Designing a nanobody against an L7Ae family protein

A glutamate sits on one helix of the target, surrounded by arginine and lysine side chains, at a site that also takes in neighbouring strands and the C-terminal tail. The target is the ribosomal protein L7Ae/L30e/S12e/Gadd45 domain-containing protein of Candidatus Fimimonas, or possibly one domain of it, and the binder is a nanobody. All structures and binding outcomes here come from computation, and none is measured in an experiment.

Target sequence: MKSKIESYIGFAIKKGSVVFGCDSIERYKKKIFVLLETQSLSPNSRKVMEKCSVKFDCKLFEIEDFDFLKNKNCKALAICDKSLADAIVKVKEAEDKNGEHIN

Starting nanobody: QVQLVESGGGSVQAGGSLRLSCAASGSFSQLAIVGWFRQAPGKEREGVAALKLGSGSPYYADSVKGRFTVSLDNAKNTVYLQMNSLKPEDTALYYCAASVRYTNRVLSEDYYIYWGQGTQVTVSA

This is the structural model for those sequences.
């Protein structure tokens, strides 16, 4: 049972539109449309991801440690496909609205 | 880079109202959350209100719920804090802050990387 997020990441991987890992993301020379990090990412690596969000001017979301990410030993990734990134953002922002308890 | 400038602070009698403004310049699109924090003399800085920019969902500390309202003017990249029914206990230096990270811990200052200089609010009895 895959979440929508997991499925969209899978499609991005198949298209070759994902950069894996903080080091590779920092060195990436093309456009990044969304950054994703897992809950288990180290504090130092979280600071790197914040810098990348500023550098690439894109949103940064926390995601689950999906099994396929654990199998790749991956805790950070960038989505380089605009349509798939927009789809991921839409899902994450909808979760934000539904999960809010603020008036 | 993003720069935040607060305005609208001042002195008011208890029961009065003030509206604070936080004008953001620079790369506004990377911002996930704008928060308002305050620090009274001799106290720790505390989260007061926050607005998640993507969803438009507001959050308030219990001490201000029902009295304060946070809102966004997208055309001006400006977040407002409307403060009604002000009390002497609301006297503090008020800060605007912004995060690039989406989190449910919206009143924790640890997630905020951009900060304004602060604007003083003084509420007299």
């Amino acid at each position: 049972m895959k979440s929508k997020i997991e499925s969209y990441i899978g499609f991005a991987i198949k298209k070759g539109s994902v950069v894996f890992g903080c080091d590779s993301i920092e060195r990436y020379k093309k456009k990044i449309f969304v950054l994703l990090e897992t809950q288990s990412l180290s504090p130092n690596s979280r600071k790197v991801m914040e810098k990348c969000s500023v550098k690439f001017d894109c949103k940064l979301f926390e995601i689950e440690d999906f099994d396929f990410l654990k199998n790749k030993n991956c805790k950070a990734l960038a989505i380089c496909d605009k349509s798939l990134a927009d789809a991921i953002v839409k899902v994450k922002e909808a979760e934000d609205k539904n999960g809010e308890h603020i008036n | 880079q993003v720069q935040l400038v607060e305005s609208g602070g001042g002195s008011v009698q208890a029961g009065g109202s003030l509206r604070l403004s936080c004008a953001a310049s620079g790369s506004f699109s990377q911002l996930a959350i704008v928060g308002w924090f305050r620090q009274a003399p001799g106290k720790e800085r505390e989260g007061v209100a926050a607005l998640k920019l993507g969803s438009g969902s507001p959050y308030y500390a219990d001490s201000v719920k029902g009295r304060f309202t946070v809102s966004l003017d997208n055309a001006k990249n400006t977040v407002y804090l409307q403060m009604n029914s002000l009390k002497p206990e609301d006297t503090a230096l008020y800060y605007c802050a912004a995060s690039v990270r989406y989190t449910n811990r919206v009143l924790s200052e640890d997630y905020y990387i951009y900060w304004g200089q602060g604007t003083q609010v003084t509420v007299s009895a």

Residues are numbered sequentially along each chain, not by an antibody scheme. At the start, binder R101 in CDR3 forms salt bridges with target E37 and the helical glutamate, E50, while binder Y102 lies against target K59 and F61. In CDR2, binder K52 pairs with target D96. Each mutation is made in the working design, the best nanobody so far, and judged against it.

Q: What does Y59→K in CDR2 do?

A: Predicted binding is about the same. The tyrosine has no lasting contact with the target, and the lysine reaches target N103 at the tip of the tail. New contacts appear elsewhere too, but they bring no net benefit, and the mutation is not kept.

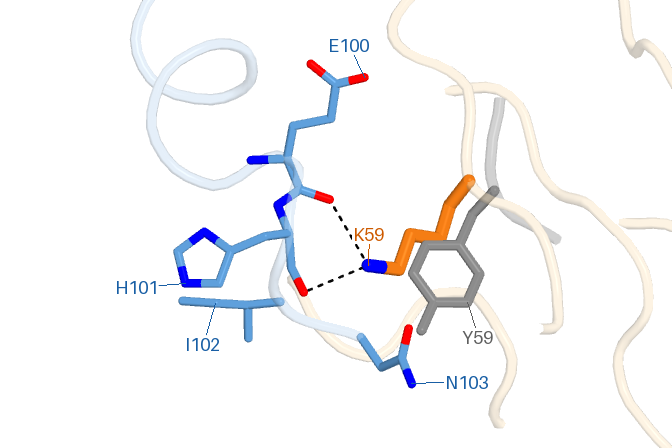
Y59→K beside target E100, H101, I102 and N103, with the old side chain gray, the new one orange and target residues blue. These views use one predicted model apiece and draw its polar contacts as dashes; the text counts only contacts that most of the models share.

Q: How does Y59→F fare?

A: It is predicted to be tolerated, without a gain. The ring, now lacking its hydroxyl, rests on target H101. That contact seems to add little, and the tyrosine stays.

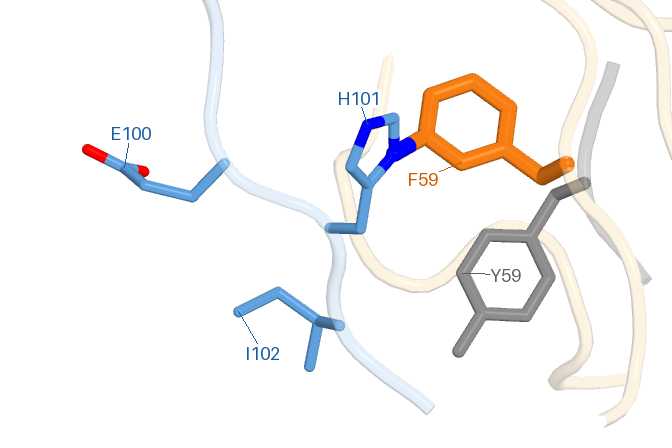
Y59→F with target E100, H101 and I102.

Q: What comes of Y102→G in CDR3?

A: Predicted binding holds roughly level. The tyrosine's packing on target K59 and F61 and its hydrogen bond to target E93 disappear, but binder G102 and V100 now form backbone hydrogen bonds with target L60. Pairing with this strand may make up for the missing ring. The working design keeps Y102.

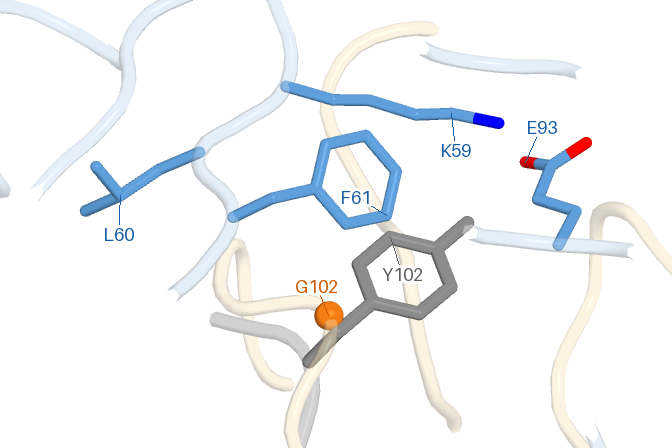
Y102→G with target K59, L60, F61 and E93.

Q: And R101→Y, one residue earlier?

A: This is a poorer predicted binder, and it is dropped. Besides bridging target E37 and E50, the arginine hydrogen bonds to the backbone of target R46 and lies along target R46 and L60. With tyrosine, no reliable binding arrangement emerges, probably because a neutral ring cannot replace a long, positive side chain between acids.

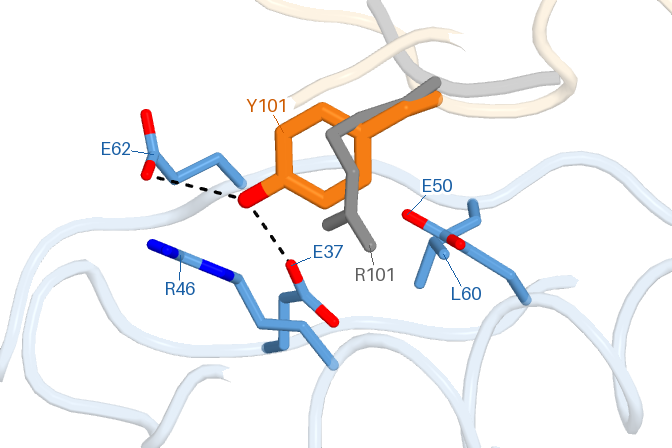
R101→Y with target E37, R46, E50, L60 and E62.

Q: What happens with Y59→H in CDR2?

A: There is no clear predicted change, so the mutation is set aside. The histidine only grazes target E100. With lysine, phenylalanine and histidine all comparable to tyrosine, this position appears peripheral.

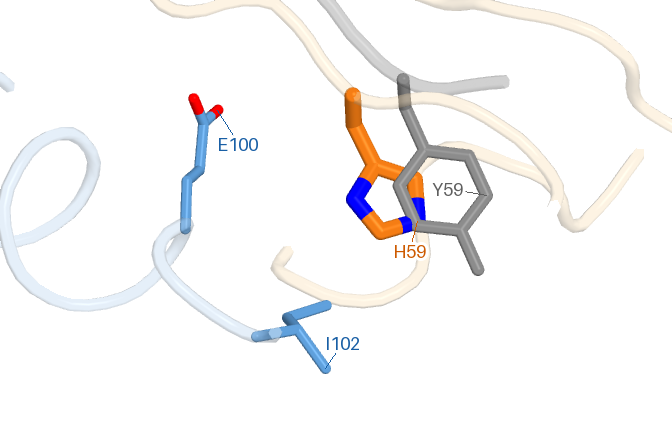
Y59→H with target E100 and I102.

Q: What does S57→H in the same loop do?

A: It is predicted to improve binding. The serine only brushes target K97, whereas the larger histidine settles against target G99, whose lack of a side chain may let a ring come close. Binder V100 also gains a backbone hydrogen bond with target L60, and binder Y102 packs against target E93, so part of the benefit may be indirect. H57 enters the working design.

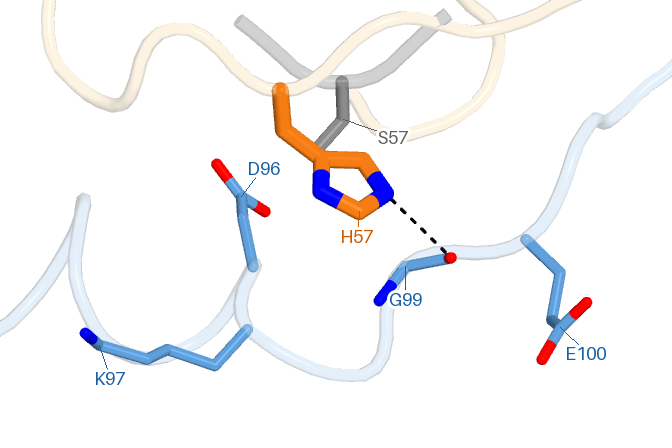
S57→H with target D96, K97, G99 and E100.

Q: How does Y102→R in CDR3 fare?

A: It is a predicted loss, and Y102 stays. In the current design the tyrosine pairs its backbone with target L60, packs against target F61, E93 and D96, and hydrogen bonds to D96. Arginine might seem suited to those acids, yet the variant cannot be placed with confidence. Nearby opposite charge is evidently no guarantee of a fit.

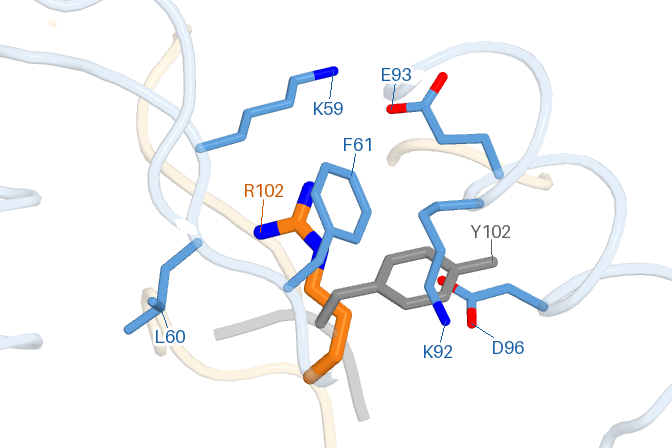
Y102→R with target K59, L60, F61, K92, E93 and D96.

Q: What about R105→N, further along CDR3?

A: The mutation is predicted to be tolerated, with no advantage. The arginine merely skims target I102 and N103, and the asparagine finds no consistent partner. Binder R101 loses its salt bridge to target E50 without an evident cost. R105 is retained.

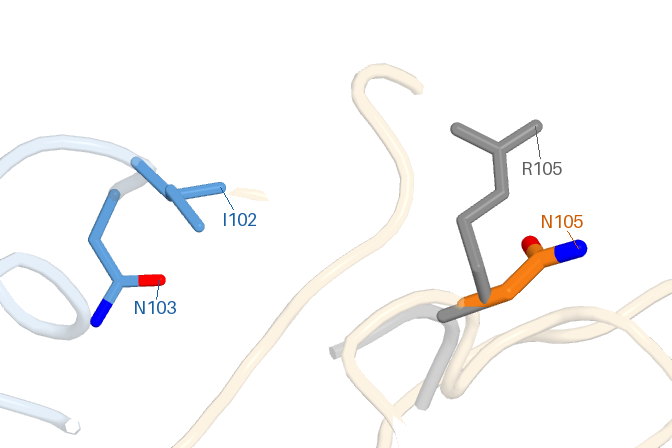
R105→N with target I102 and N103.

Q: What follows from S29→D in CDR1?

A: The design is predicted to bind far worse and is discarded. The serine hydrogen bonds to target D57, and with aspartate the complex has no dependable arrangement. The likely reason is that a hydrogen bond donor gives way to a negative charge facing another negative charge.

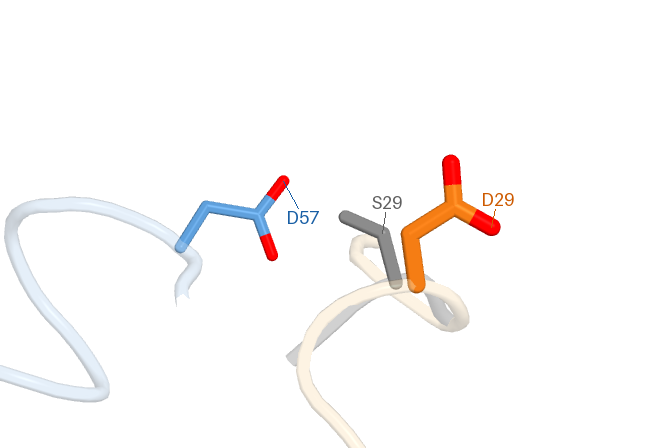
S29→D near target D57, with the variant laid onto the earlier design's pose.

Q: What is the effect of Y102→F in CDR3?

A: It is predicted to be very damaging, so tyrosine remains. Only the hydroxyl is removed, and with it the side chain's means of hydrogen bonding to target D96, but the modelled pose becomes uncertain. That cannot be a general requirement for the hydroxyl, since glycine is tolerated in the starting design. The effect may depend on the surrounding sequence, which now includes binder H57.

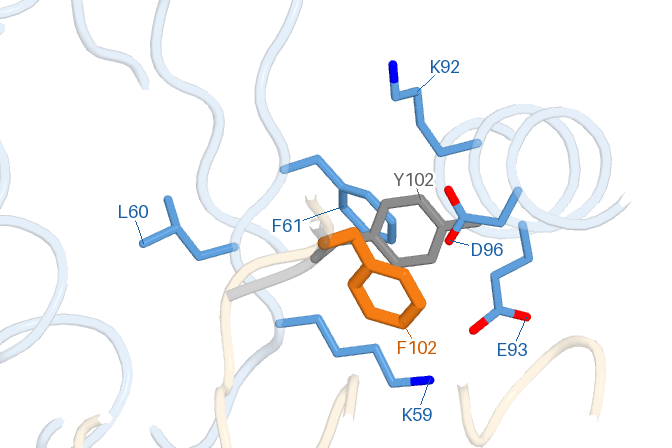
Y102→F with target K59, L60, F61, K92, E93 and D96.

Q: What does I113→F, late in CDR3, do?

A: It brings a large predicted gain and joins the working design. The isoleucine touches target E50, while the phenylalanine spreads across target K47, E50 and K51. The carbon stretches of these charged side chains plausibly make a good bed for a flat ring.

The interface also shifts. Binder S99 and the backbone of binder V100 now hydrogen bond to target E50, and binder H57 to the backbone of target K97. Binder V100 leaves target S53 and L60, and binder Q30 no longer packs on target D57.

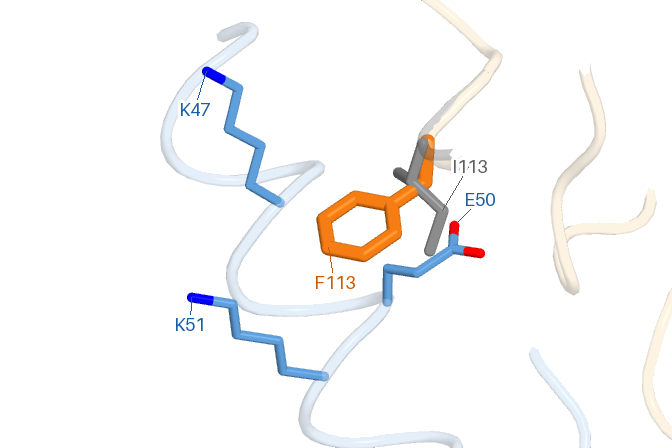
I113→F with target K47, E50 and K51, the old binder laid onto the new pose.

Q: How does Q30→R in CDR1 fare?

A: The predicted result is a draw, and Q30 stays. The glutamine makes only glancing contact with target S53, V54 and D57, and the arginine packs against D57 and forms a salt bridge with it. An ion pair at the rim may be worth little because water competes for both partners.

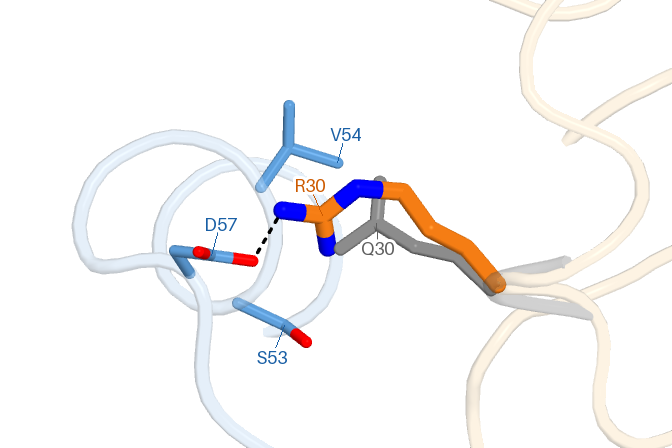
Q30→R with target S53, V54 and D57.

Q: What comes of V100→L in CDR3?

A: This is a much poorer predicted binder and is not kept. Leucine still lies against target E50, but the backbone hydrogen bond to it is gone. Binder H57 also loses its bond to target K97, and binder Y102 its packing on target D96. The longer side chain may push the loop out of position.

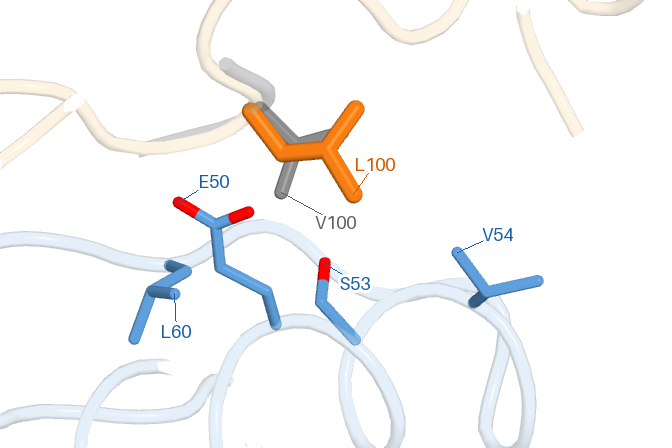
V100→L with target E50, S53, V54 and L60.

Q: And Y114→T, at the end of CDR3?

A: It is predicted to impair binding, so Y114 remains. The tyrosine only skirts target E50 and V54, and the threonine only E50, which explains little. Although binder F113 gains contact with target R46, binder S99 and V100 lose their hydrogen bonds to target E50, and binder Y111 its bond to R46. The tyrosine may be supporting the shape of the loop.

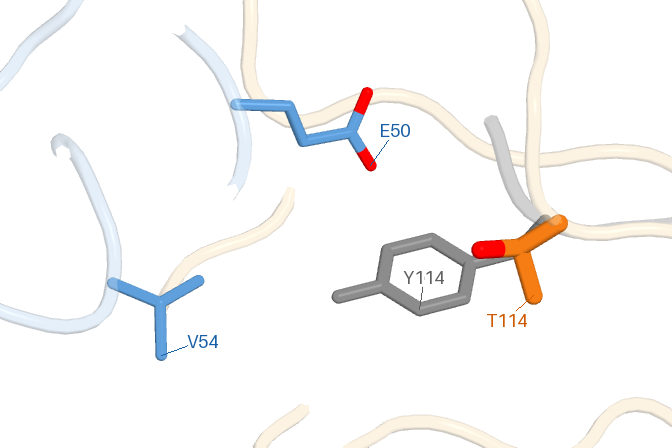
Y114→T with target E50 and V54.

Q: What happens with F113→W next door?

A: The predicted loss is large, and F113 stays. Tryptophan covers the same target residues, K47, E50 and K51, but hydrogen bonds vanish elsewhere: binder H57 to target K97, binder R105 to target Q39, and binder Y111 to target R46. The bulkier ring may alter how the whole nanobody sits.

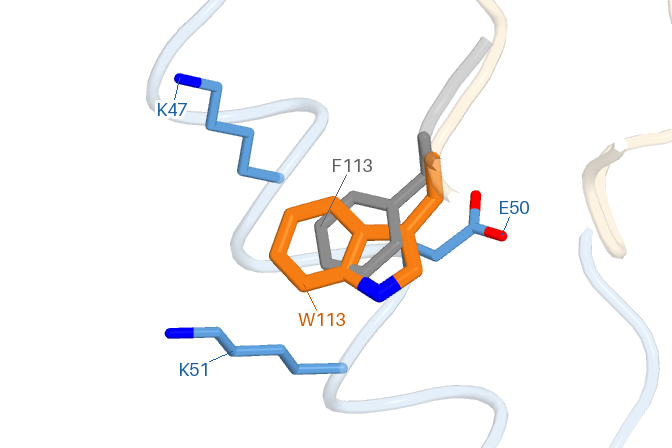
F113→W with target K47, E50 and K51.

Q: What does V100→D in CDR3 do?

A: It is predicted to be severely damaging and is rejected. Valine rests against target E50 and bonds to it through its backbone, whereas the aspartate variant finds no convincing pose. Repulsion from E50 is a likely cause. Taken with leucine, this suggests a need for a compact, uncharged residue.

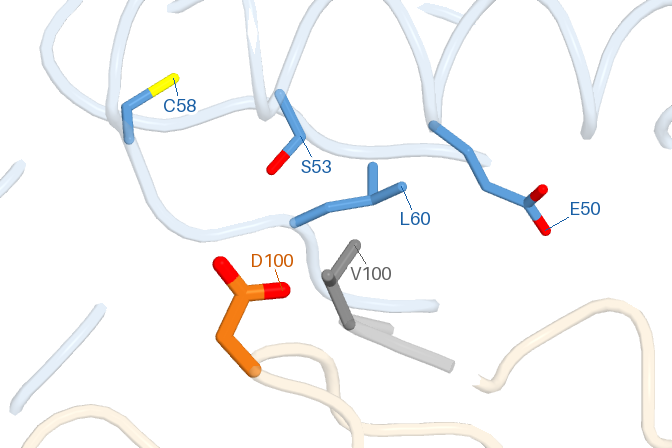
V100→D with target E50, S53, C58 and L60.

Q: How does the neighbouring S99→H fare?

A: It is predicted to bind much worse, and serine is kept. The serine hydrogen bonds to target E50, and with histidine the nanobody's placement is unreliable. Histidine can donate a hydrogen bond too, so its bulk or geometry is the probable obstacle.

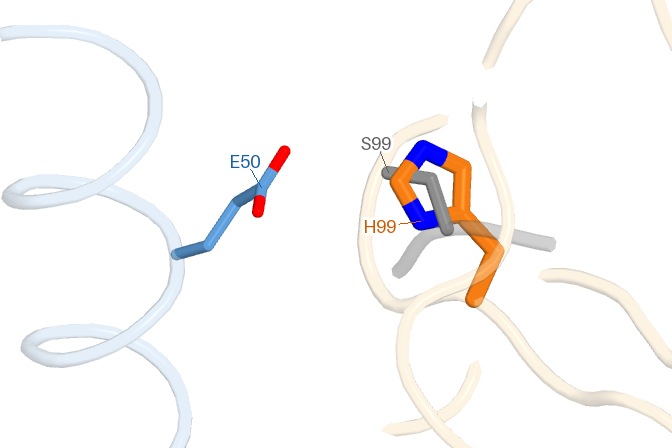
S99→H with target E50.

Q: What about Y102→S in the same loop?

A: This is a large predicted loss, and Y102 stays. Serine keeps the backbone pairing with target L60 and E62 and still touches target F61, but gives up the packing on target K59 and D96. Binder S55 moves from target K97 to E93 and D96, while binder H57 and S99 lose their hydrogen bonds to target K97 and E50. Backbone pairing seems insufficient in this design, though the contacts do not settle why the starting design accepts glycine.

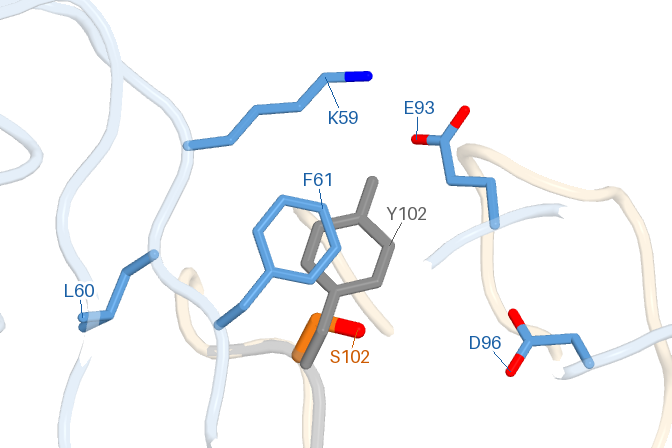
Y102→S with target K59, L60, F61, E93 and D96.

Q: What is the effect of Y111→R in CDR3?

A: It is predicted to be advantageous and is adopted. The tyrosine packs against and hydrogen bonds to target R46 and E62. The arginine still lies against R46, forms a salt bridge with E62 and bonds to the backbone of target Q39. This brings positive charges close together, but binder D110 gains a salt bridge with target R46 that may offset the repulsion. Binder Q30 also gains a hydrogen bond to the backbone of target S53.

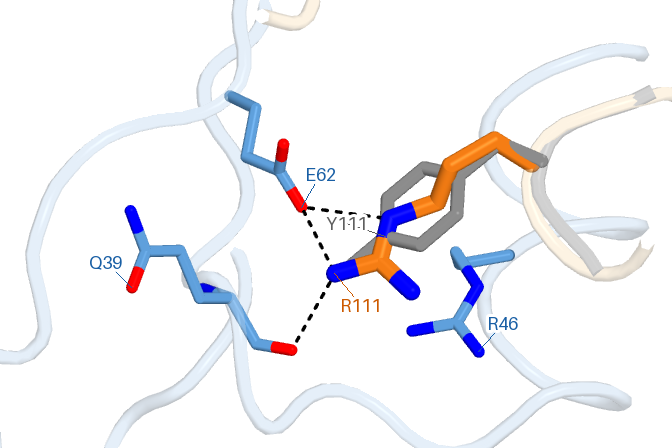
Y111→R with target Q39, R46 and E62.

The best design overall carries S57→H + I113→F + Y111→R. It is a far better predicted binder than the starting nanobody, and its interface is modelled with confidence.

Final nanobody: QVQLVESGGGSVQAGGSLRLSCAASGSFSQLAIVGWFRQAPGKEREGVAALKLGSGHPYYADSVKGRFTVSLDNAKNTVYLQMNSLKPEDTALYYCAASVRYTNRVLSEDRYFYWGQGTQVTVSA

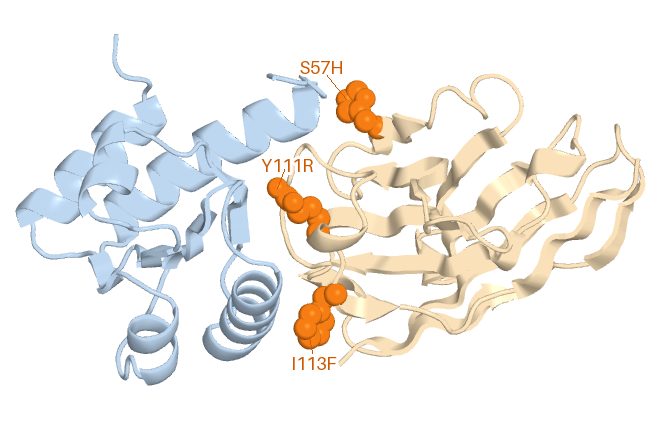
The whole final complex, with the target pale blue, the binder pale orange and the side chains that differ from the start as orange spheres.

The predictions favor a binder whose CDR3 closes around target E50, with a small hydrogen bond donor at binder position 99, a compact valine at 100 and an arginine at 101 that also reaches target E37. They favor phenylalanine at binder 113 over target K47, E50 and K51, with tyrosine beside it at 114. Along the target strand from L60 to E62, they favor backbone pairing and, in the improved designs, tyrosine at binder 102. Arginine at binder 111 suits target E62, with binder D110 meeting target R46, and histidine at binder 57 suits the tail at target G99.

The predictions disfavor acids at binder 29 and 100, opposite target D57 and E50, and extra bulk at binder 99 and 100 or beyond phenylalanine at 113. The substitutions tried at binder 30, 59 and 105 make little predicted difference, so an added contact at the edge is no promise of better binding.